The target was the addiction module antidote protein of the HigA family.

Target sequence: MLPKFRIATHPGAILQAEFLKPMGITQAKLARSLQISLNRVNEMIRGKRGITPESALLLAAYFGNSPEFWMNLQAAHDLSQAREGMRKRPGGAVVRMKGRAGRAHGAD

Starting minibinder sequence: MLLIREVAEELKKEAPEEDFDFIEKLAKKMEKIMKELIKMVMKGIKDKKKPRKEFRKPKKKLIKRFPDFDLDNLFAEADMFVNMI

In silico complex, binder last:
Amino acid sequence: MLPKFRIATHPGAILQAEFLKPMGITQAKLARSLQISLNRVNEMIRGKRGITPESALLLAAYFGNSPEFWMNLQAAHDLSQAREGMRKRPGGAVVRMKGRAGRAHGAD
Amino acid sequence: MLLIREVAEELKKEAPEEDFDFIEKLAKKMEKIMKELIKMVMKGIKDKKKPRKEFRKPKKKLIKRFPDFDLDNLFAEADMFVNMI
């Protein structure tokens, strides 16, 4: 049975559903606290704008978690989109570079 | 919790209906742990090893019950949330 391709949840949806809503923080309050436009916050939450390193630093400072938390969520989303797009790529798979003997993927 | 809700609903699309209560029980446990982690961040508590360990228990039970599903892929964002928050 083949693995199912899926699009990873956009980090803006996580920001809204897991942080803002449970904490009672409005998008307007977040925008004021981060000193960025309300439109920029809205676009992140609607998935129209990715979380940049600057935004990750602002969010981490505000919530007290790490900027890497936000950046890793963004990377997972971006990779999932790219993987979906690669299914349509003409020309087939990229040929793997000849590797060193005995160096396969390690245990995860 | 959005991340766990997505996993539970996706798993139910393929799991037998008799397993839905099992899935929901474990999903609700995982959601509660993720809410606890958010509360710890709000309180400035940095040591999150215990809730992270407790999150893995229900996840393992789901993997054991549904070994043919790629649950590691379905849990990827939830795992990142738990381990990185």

Every structure and outcome here reflects a computed prediction of the interface, not a laboratory measurement.

The first candidate carried L74R, in the binder's fourth helix, and its predicted affinity stayed at about the starting level. Leu74 had only grazed target Arg6. Arg74 lay against target Leu2, Pro3 and Arg6 and hydrogen-bonded to the Pro3 backbone, while binder Glu14 met target Met1. Repulsion between the two arginines may have offset these gains. The starting sequence remained the working design, which changed only when a candidate improved on it.

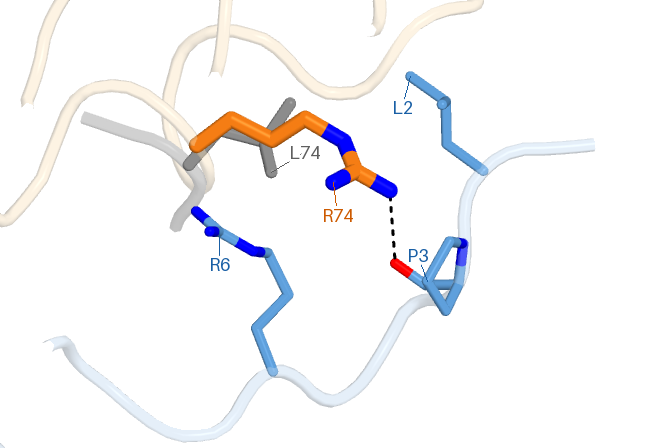
L74R beside target Leu2, Pro3 and Arg6, with the old side chain gray, the new one orange and target residues blue. The close-ups each come from a single predicted structure, whose polar contacts are dashed; only those that persist from model to model count as bonds in the text.

With M42L in the second helix, the binder was predicted to match the working design. Leucine rested on target Met23 just as methionine had, so either hydrophobic side chain seemed adequate for this contact.

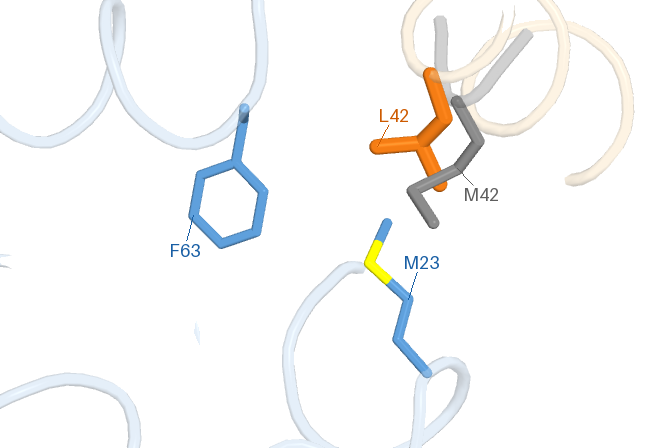
M42L beside target Met23 and Phe63.

N73Q and M80Q, both in the fourth helix, left modelled binding essentially unchanged. Asn73 had hydrogen-bonded to the backbone of target Lys4, whereas Gln73 merely brushed target Phe5. Gln80 kept methionine's contact with target Asn72 but lost the one with Leu73. The contacts did not explain why these losses cost so little.

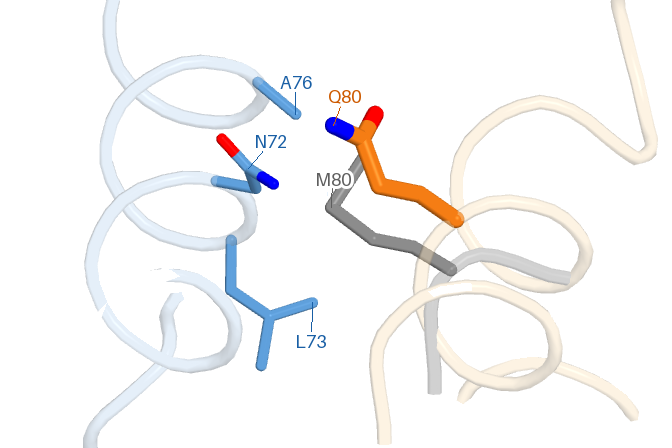
M80Q beside target Asn72, Leu73 and Ala76.

Upon F81Q, in the fourth helix, the complex was predicted to form far less readily. Phe81 had packed against target Ile14 and Phe69, and with glutamine the binder could not be placed reliably. A polar amide was probably a poor partner for these hydrophobic side chains, which offer no hydrogen bonds to replace those it makes with water.

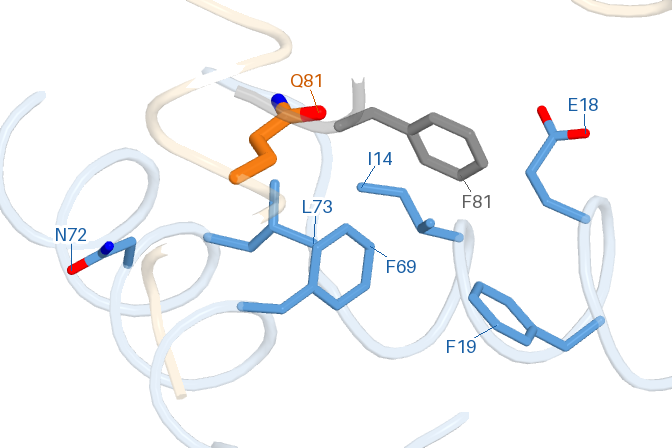
F81Q overlaid on the working design's pose, with target Ile14, Glu18, Phe19 and Phe69.

With E6D in the first helix and D68E in a loop, computed binding was about the same as for the working design. Glu6 had hydrogen-bonded to target Thr9, but the shorter aspartate only skimmed target Arg6. Binder position 68 went from a faint touch on target Met1 to no lasting contact. Neither original interaction appeared essential.

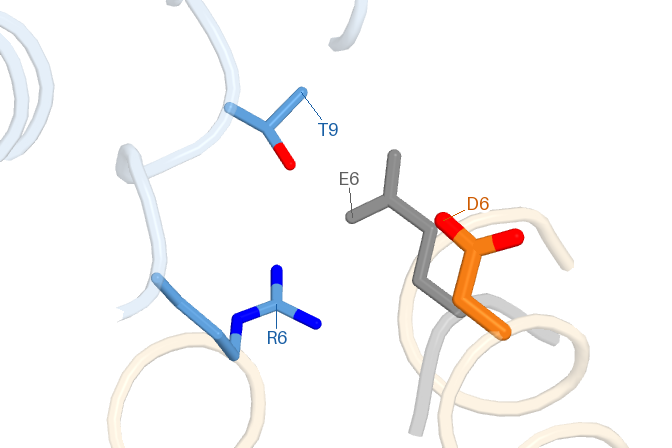
E6D beside target Arg6 and Thr9.

For the candidate combining I38E, in the second helix, with L74A, predicted affinity was diminished. Ile38 had leaned on target Glu18, and Leu74 had scarcely reached target Arg6. The candidate had no dependable binding geometry. Placing a carboxylate beside target Glu18 was a plausible cause, although the two substitutions were not tested separately.

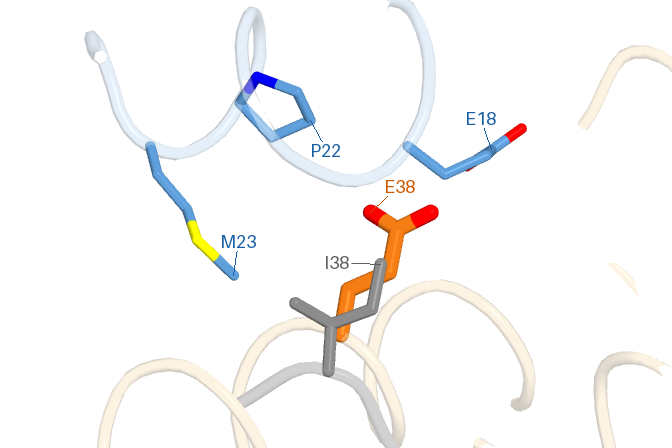
I38E beside target Glu18, Pro22 and Met23.

With L2H in the first helix, the binder roughly equalled the working design in the prediction. Binder Leu2 had covered target Ala13 and Ala17 and made a backbone hydrogen bond to Glu18, while histidine only lightly touched target Thr9 and Glu18. Binder Glu6 also lost its bond to target Thr9. New contacts may have compensated: binder Val41, Leu74 and Met84 engaged target Phe63, Leu2 and Ser66, respectively.

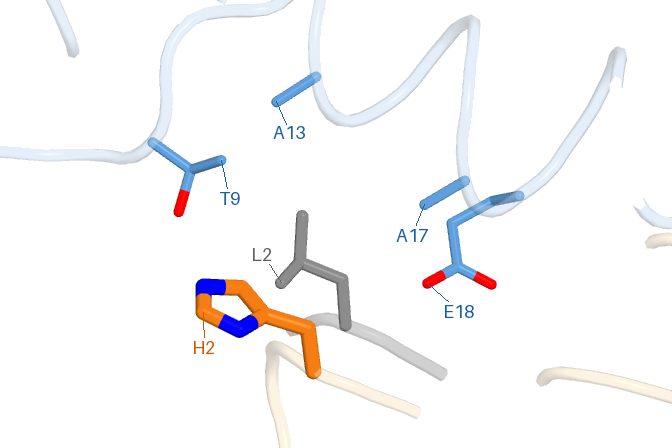
L2H beside target Thr9, Ala13, Ala17 and Glu18.

V41S in the second helix, together with N73D in the fourth, strengthened predicted binding. Val41 had hardly touched target Phe63, Gly64 and Asn65, whereas serine hydrogen-bonded to the backbone of the latter two. Asp73 kept asparagine's bond to the target Lys4 backbone, packed against target Pro3, and added a backbone hydrogen bond and a salt bridge with target Arg6. Nearby, binder Glu77 gained a hydrogen bond to target Thr9.

A small hydroxyl suits exposed loop backbone, and a carboxylate complements arginine, so either substitution could have contributed. Both entered the working design.

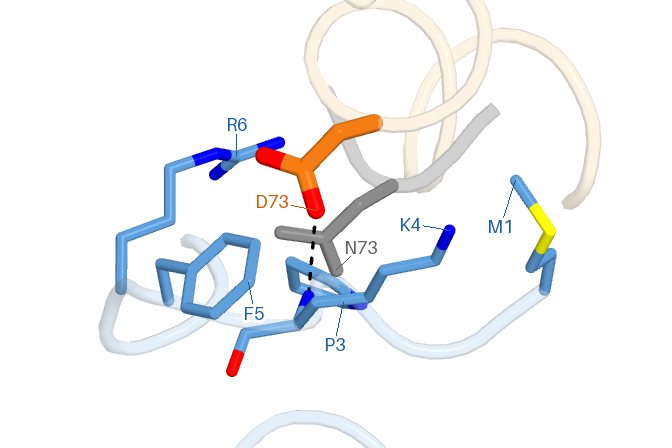
N73D beside target Pro3, Lys4, Phe5 and Arg6.

Upon S41K and L74E, the modelled complex formed much less readily, and no trustworthy arrangement emerged. A long lysine probably could not reproduce serine's bonds to the backbone of target Gly64 and Asn65. Glutamate, replacing a leucine that just reached target Arg6, also added negative charge beside binder Asp73 and Glu77. Either change could have been responsible.

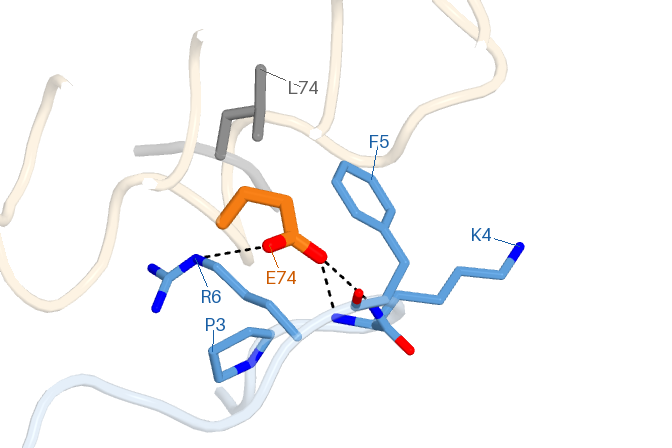
L74E beside target Pro3, Lys4, Phe5 and Arg6.

With E6R and the fourth-helix substitution E77D in place, expected binding was about level with the working design. Asp77 preserved glutamate's salt bridge to target Arg6 and its hydrogen bonds to target Thr9, but no longer packed against Ala8 or Thr9. At binder position 6, arginine turned a marginal contact with target Thr9 into a hydrogen bond, while approaching the like-charged target Arg6. The retained polar contacts suggested that either acid could serve at position 77.

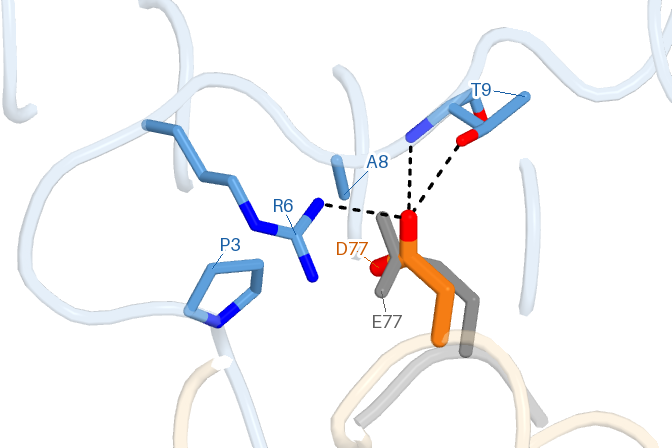
E77D beside target Pro3, Arg6, Ala8 and Thr9.

For E77Y with F81M, predicted affinity fell far below that of the working design, and the binder's placement became uncertain. Tyrosine removed the charge that had paired with target Arg6. Methionine replaced a ring that by now lay against target Ile14, Glu18, Phe19 and Phe69. Losing the salt bridge may have mattered, but its effect could not be separated from altered packing.

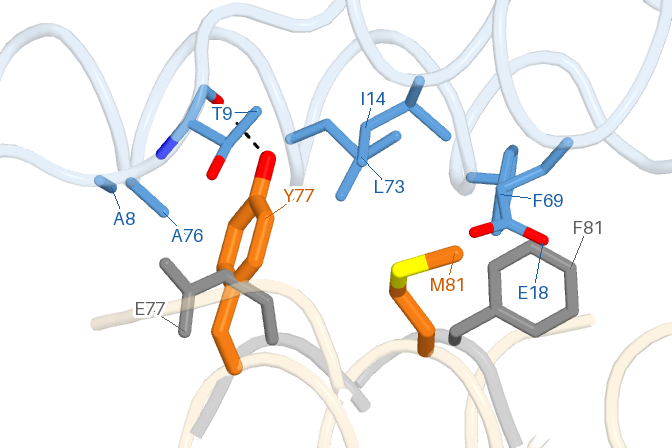
E77Y and F81M beside target Thr9, Ile14, Glu18 and Phe69.

With E6V and F81R in place, the binder was predicted to underperform the working design by a wide margin, and its new contacts could not be assigned. Glu6 had made only slight contact with target Thr9. The likelier cause, given the earlier glutamine result, was a charged arginine at position 81 facing the hydrophobic target residues Ile14, Phe19 and Phe69.

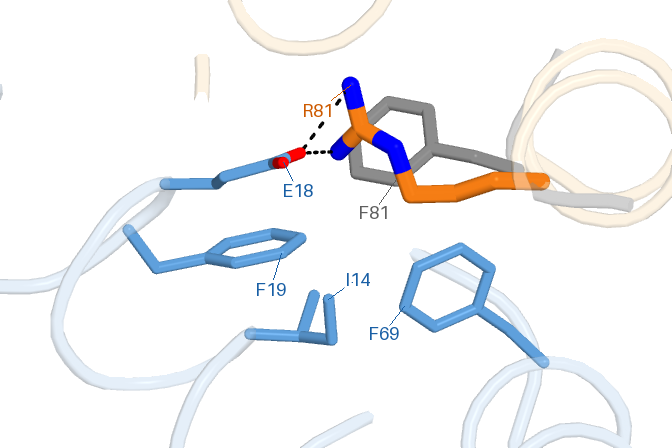
F81R beside target Ile14, Glu18, Phe19 and Phe69.

L2F and L74Y together weakened computed binding. Phe2 retained leucine's contacts with target Ala17 and Glu18 but traded Ala13 for Thr9. Tyr74 reached further than leucine had, lying against target Leu2, Pro3 and Arg6 and hydrogen-bonding to the target Leu2 backbone. However, the binder shifted. Although it gained a salt bridge from Glu6 to target Arg6, Ser41 lost its bond to target Asn65 and Asp73 left target Pro3. The larger rings may have made their contacts at the expense of the overall fit.

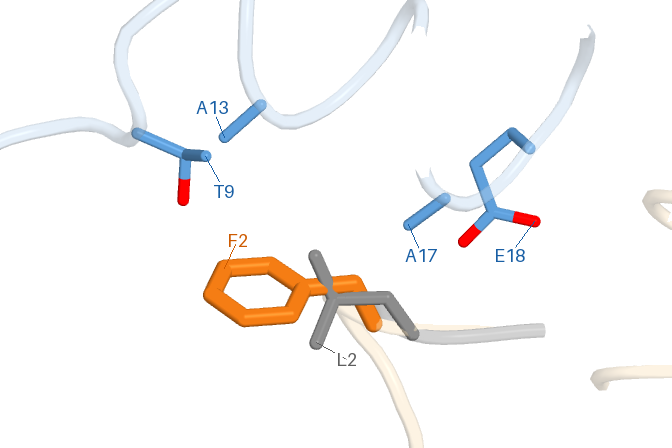
L2F beside target Thr9, Ala13, Ala17 and Glu18.

Upon N83D, in the fourth helix, the complex was expected to form about as readily as before. Neither asparagine nor aspartate touched the target consistently, which probably explained the tolerance. A salt bridge appeared between binder Asp70 and target Lys4 without evident benefit.

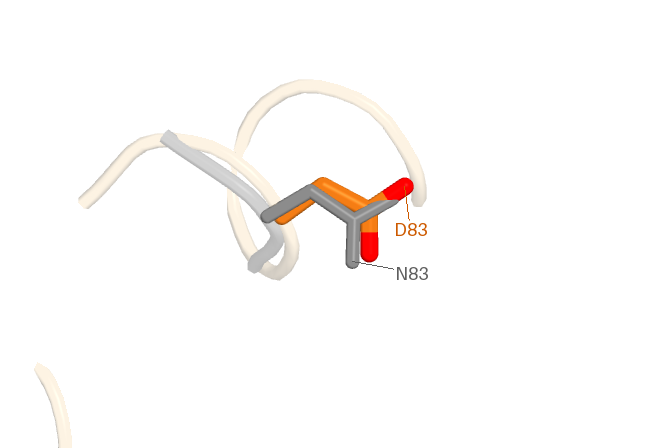
N83D, with no target residue near enough to be drawn.

With F81Y in place, predicted binding was weaker than for the working design, and the binder had no well-defined position. Tyrosine differs from phenylalanine only by a hydroxyl. That group presumably brought unwelcome polarity or bulk to the site formed by target Ile14, Glu18, Phe19 and Phe69.

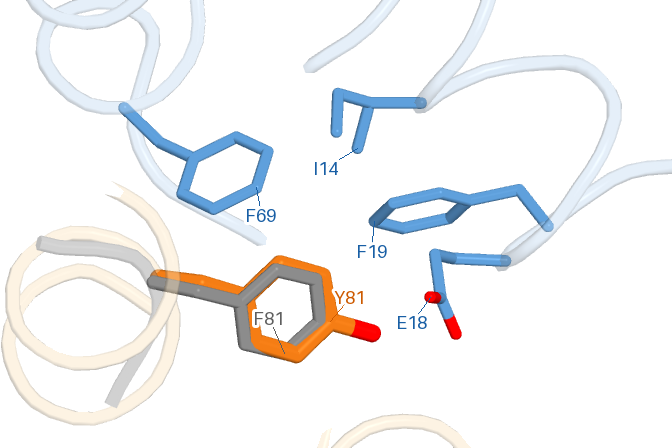
F81Y beside target Ile14, Glu18, Phe19 and Phe69.

For I38Y, modelled affinity was greatly diminished. In the working design, Ile38 sat against target Phe19 and Met23. The candidate gave no reliable structure to inspect, but a large ring with a polar tip probably fitted poorly where a compact hydrophobic side chain had been.

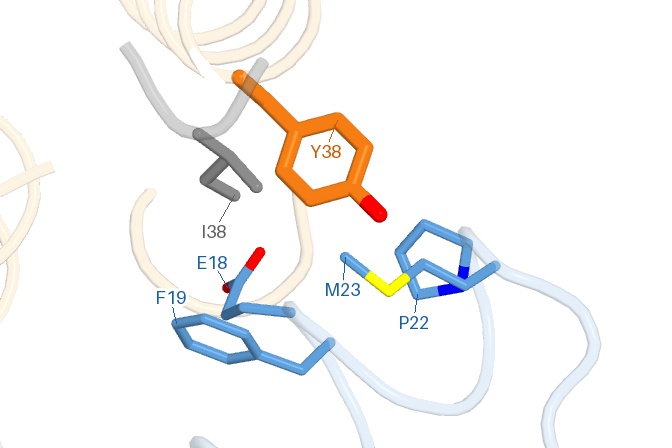
I38Y beside target Glu18, Phe19, Pro22 and Met23.

With M34Q in the second helix, the binder was predicted to outperform the working design. Met34 had made no persistent contact, whereas Gln34 hydrogen-bonded to target Glu18. An amide can donate a hydrogen bond to a carboxylate, which methionine's side chain cannot, and this likely helped. Elsewhere, binder Asp70 paired with target Lys4, while Ser41 lost its bonds to target Gly64 and Asn65. M34Q was carried forward.

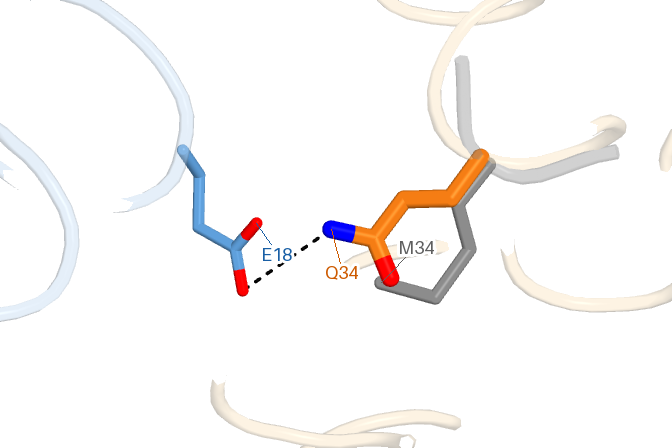
M34Q beside target Glu18.

E6R, paired with M84Q in the fourth helix, strengthened modelled binding. Met84 had rested on target Glu68 and Phe69, while Gln84 packed against target Asn72 and hydrogen-bonded to it. Binder Arg6 again replaced a faint contact with target Thr9 by a hydrogen bond, despite the nearby positive charge of target Arg6. E6R had brought no gain alongside E77D, which hinted at a benefit from the new amide pairing, but neither substitution was tested alone. Both were kept.

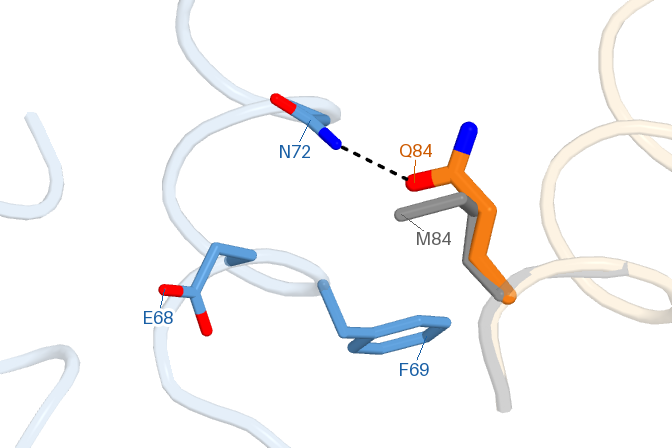
M84Q beside target Glu68, Phe69 and Asn72.

Upon F81I, the complex was predicted to form more readily. Ile81 kept contact with target Glu18 and Phe69 but gave up phenylalanine's contacts with Ile14 and Phe19. Binder Leu3 and Ile38 now packed against target Glu18, and binder Lys35 against target Pro22, although the salt bridge from Asp70 to target Lys4 disappeared. A smaller, branched side chain that remained nonpolar may have let the neighboring helices settle against the target. F81I joined the working design.

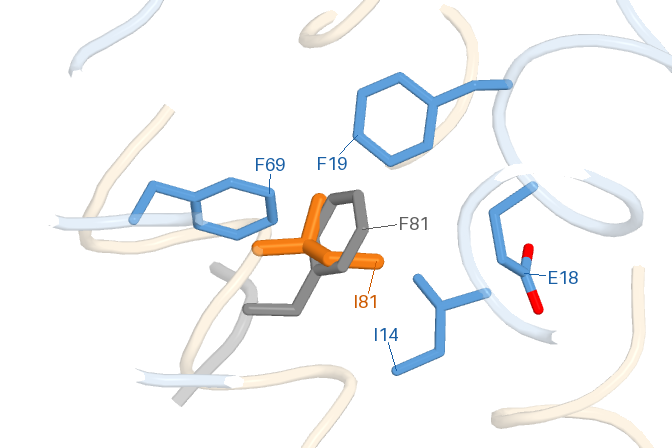
F81I beside target Ile14, Glu18, Phe19 and Phe69.

That candidate was the best design overall, carrying E6R, M34Q, V41S, N73D, F81I and M84Q. It was predicted to bind far better than the starting minibinder, and its interface was modelled with confidence.

Final sequence: MLLIRRVAEELKKEAPEEDFDFIEKLAKKMEKIQKELIKMSMKGIKDKKKPRKEFRKPKKKLIKRFPDFDLDDLFAEADMIVNQI

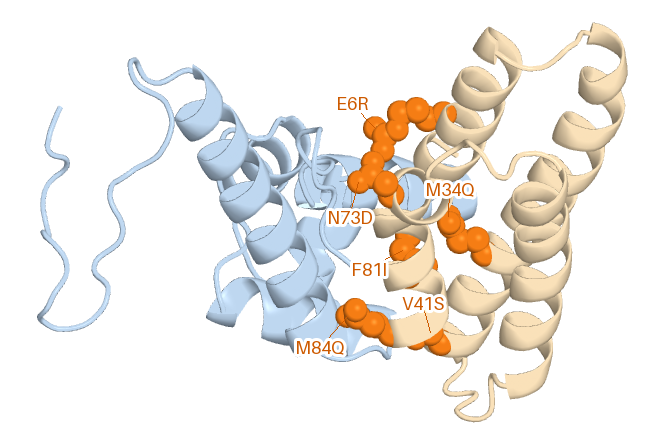
The whole final complex, with the target pale blue, the binder pale orange and side chains that differ from the start as orange spheres.

The predictions favored a binder with a hydrophobic center facing target Ile14, Phe19, Met23 and Phe69. Isoleucine was the best residue tried at binder positions 38 and 81, supported by packing from binder Leu3 and Ile85. Polar or charged replacements at 81 fared poorly, even tyrosine, as did tyrosine at 38 and a pair that included glutamate there.

Around that center, the predictions favored matched polar partners. Acids at binder positions 73 and 77 engaged target Arg6, glutamines at 34 and 84 met target Glu18 and Asn72, and a small serine at 41 bonded, in the final design, to the target backbone from Phe63 to Asn65. Binder positions 6, 42 and 83 accepted some variation. Pairs that put lysine at 41, tyrosine at 77, or aromatic rings at both 2 and 74 were disfavored, and extra contacts alone did not guarantee stronger predicted binding.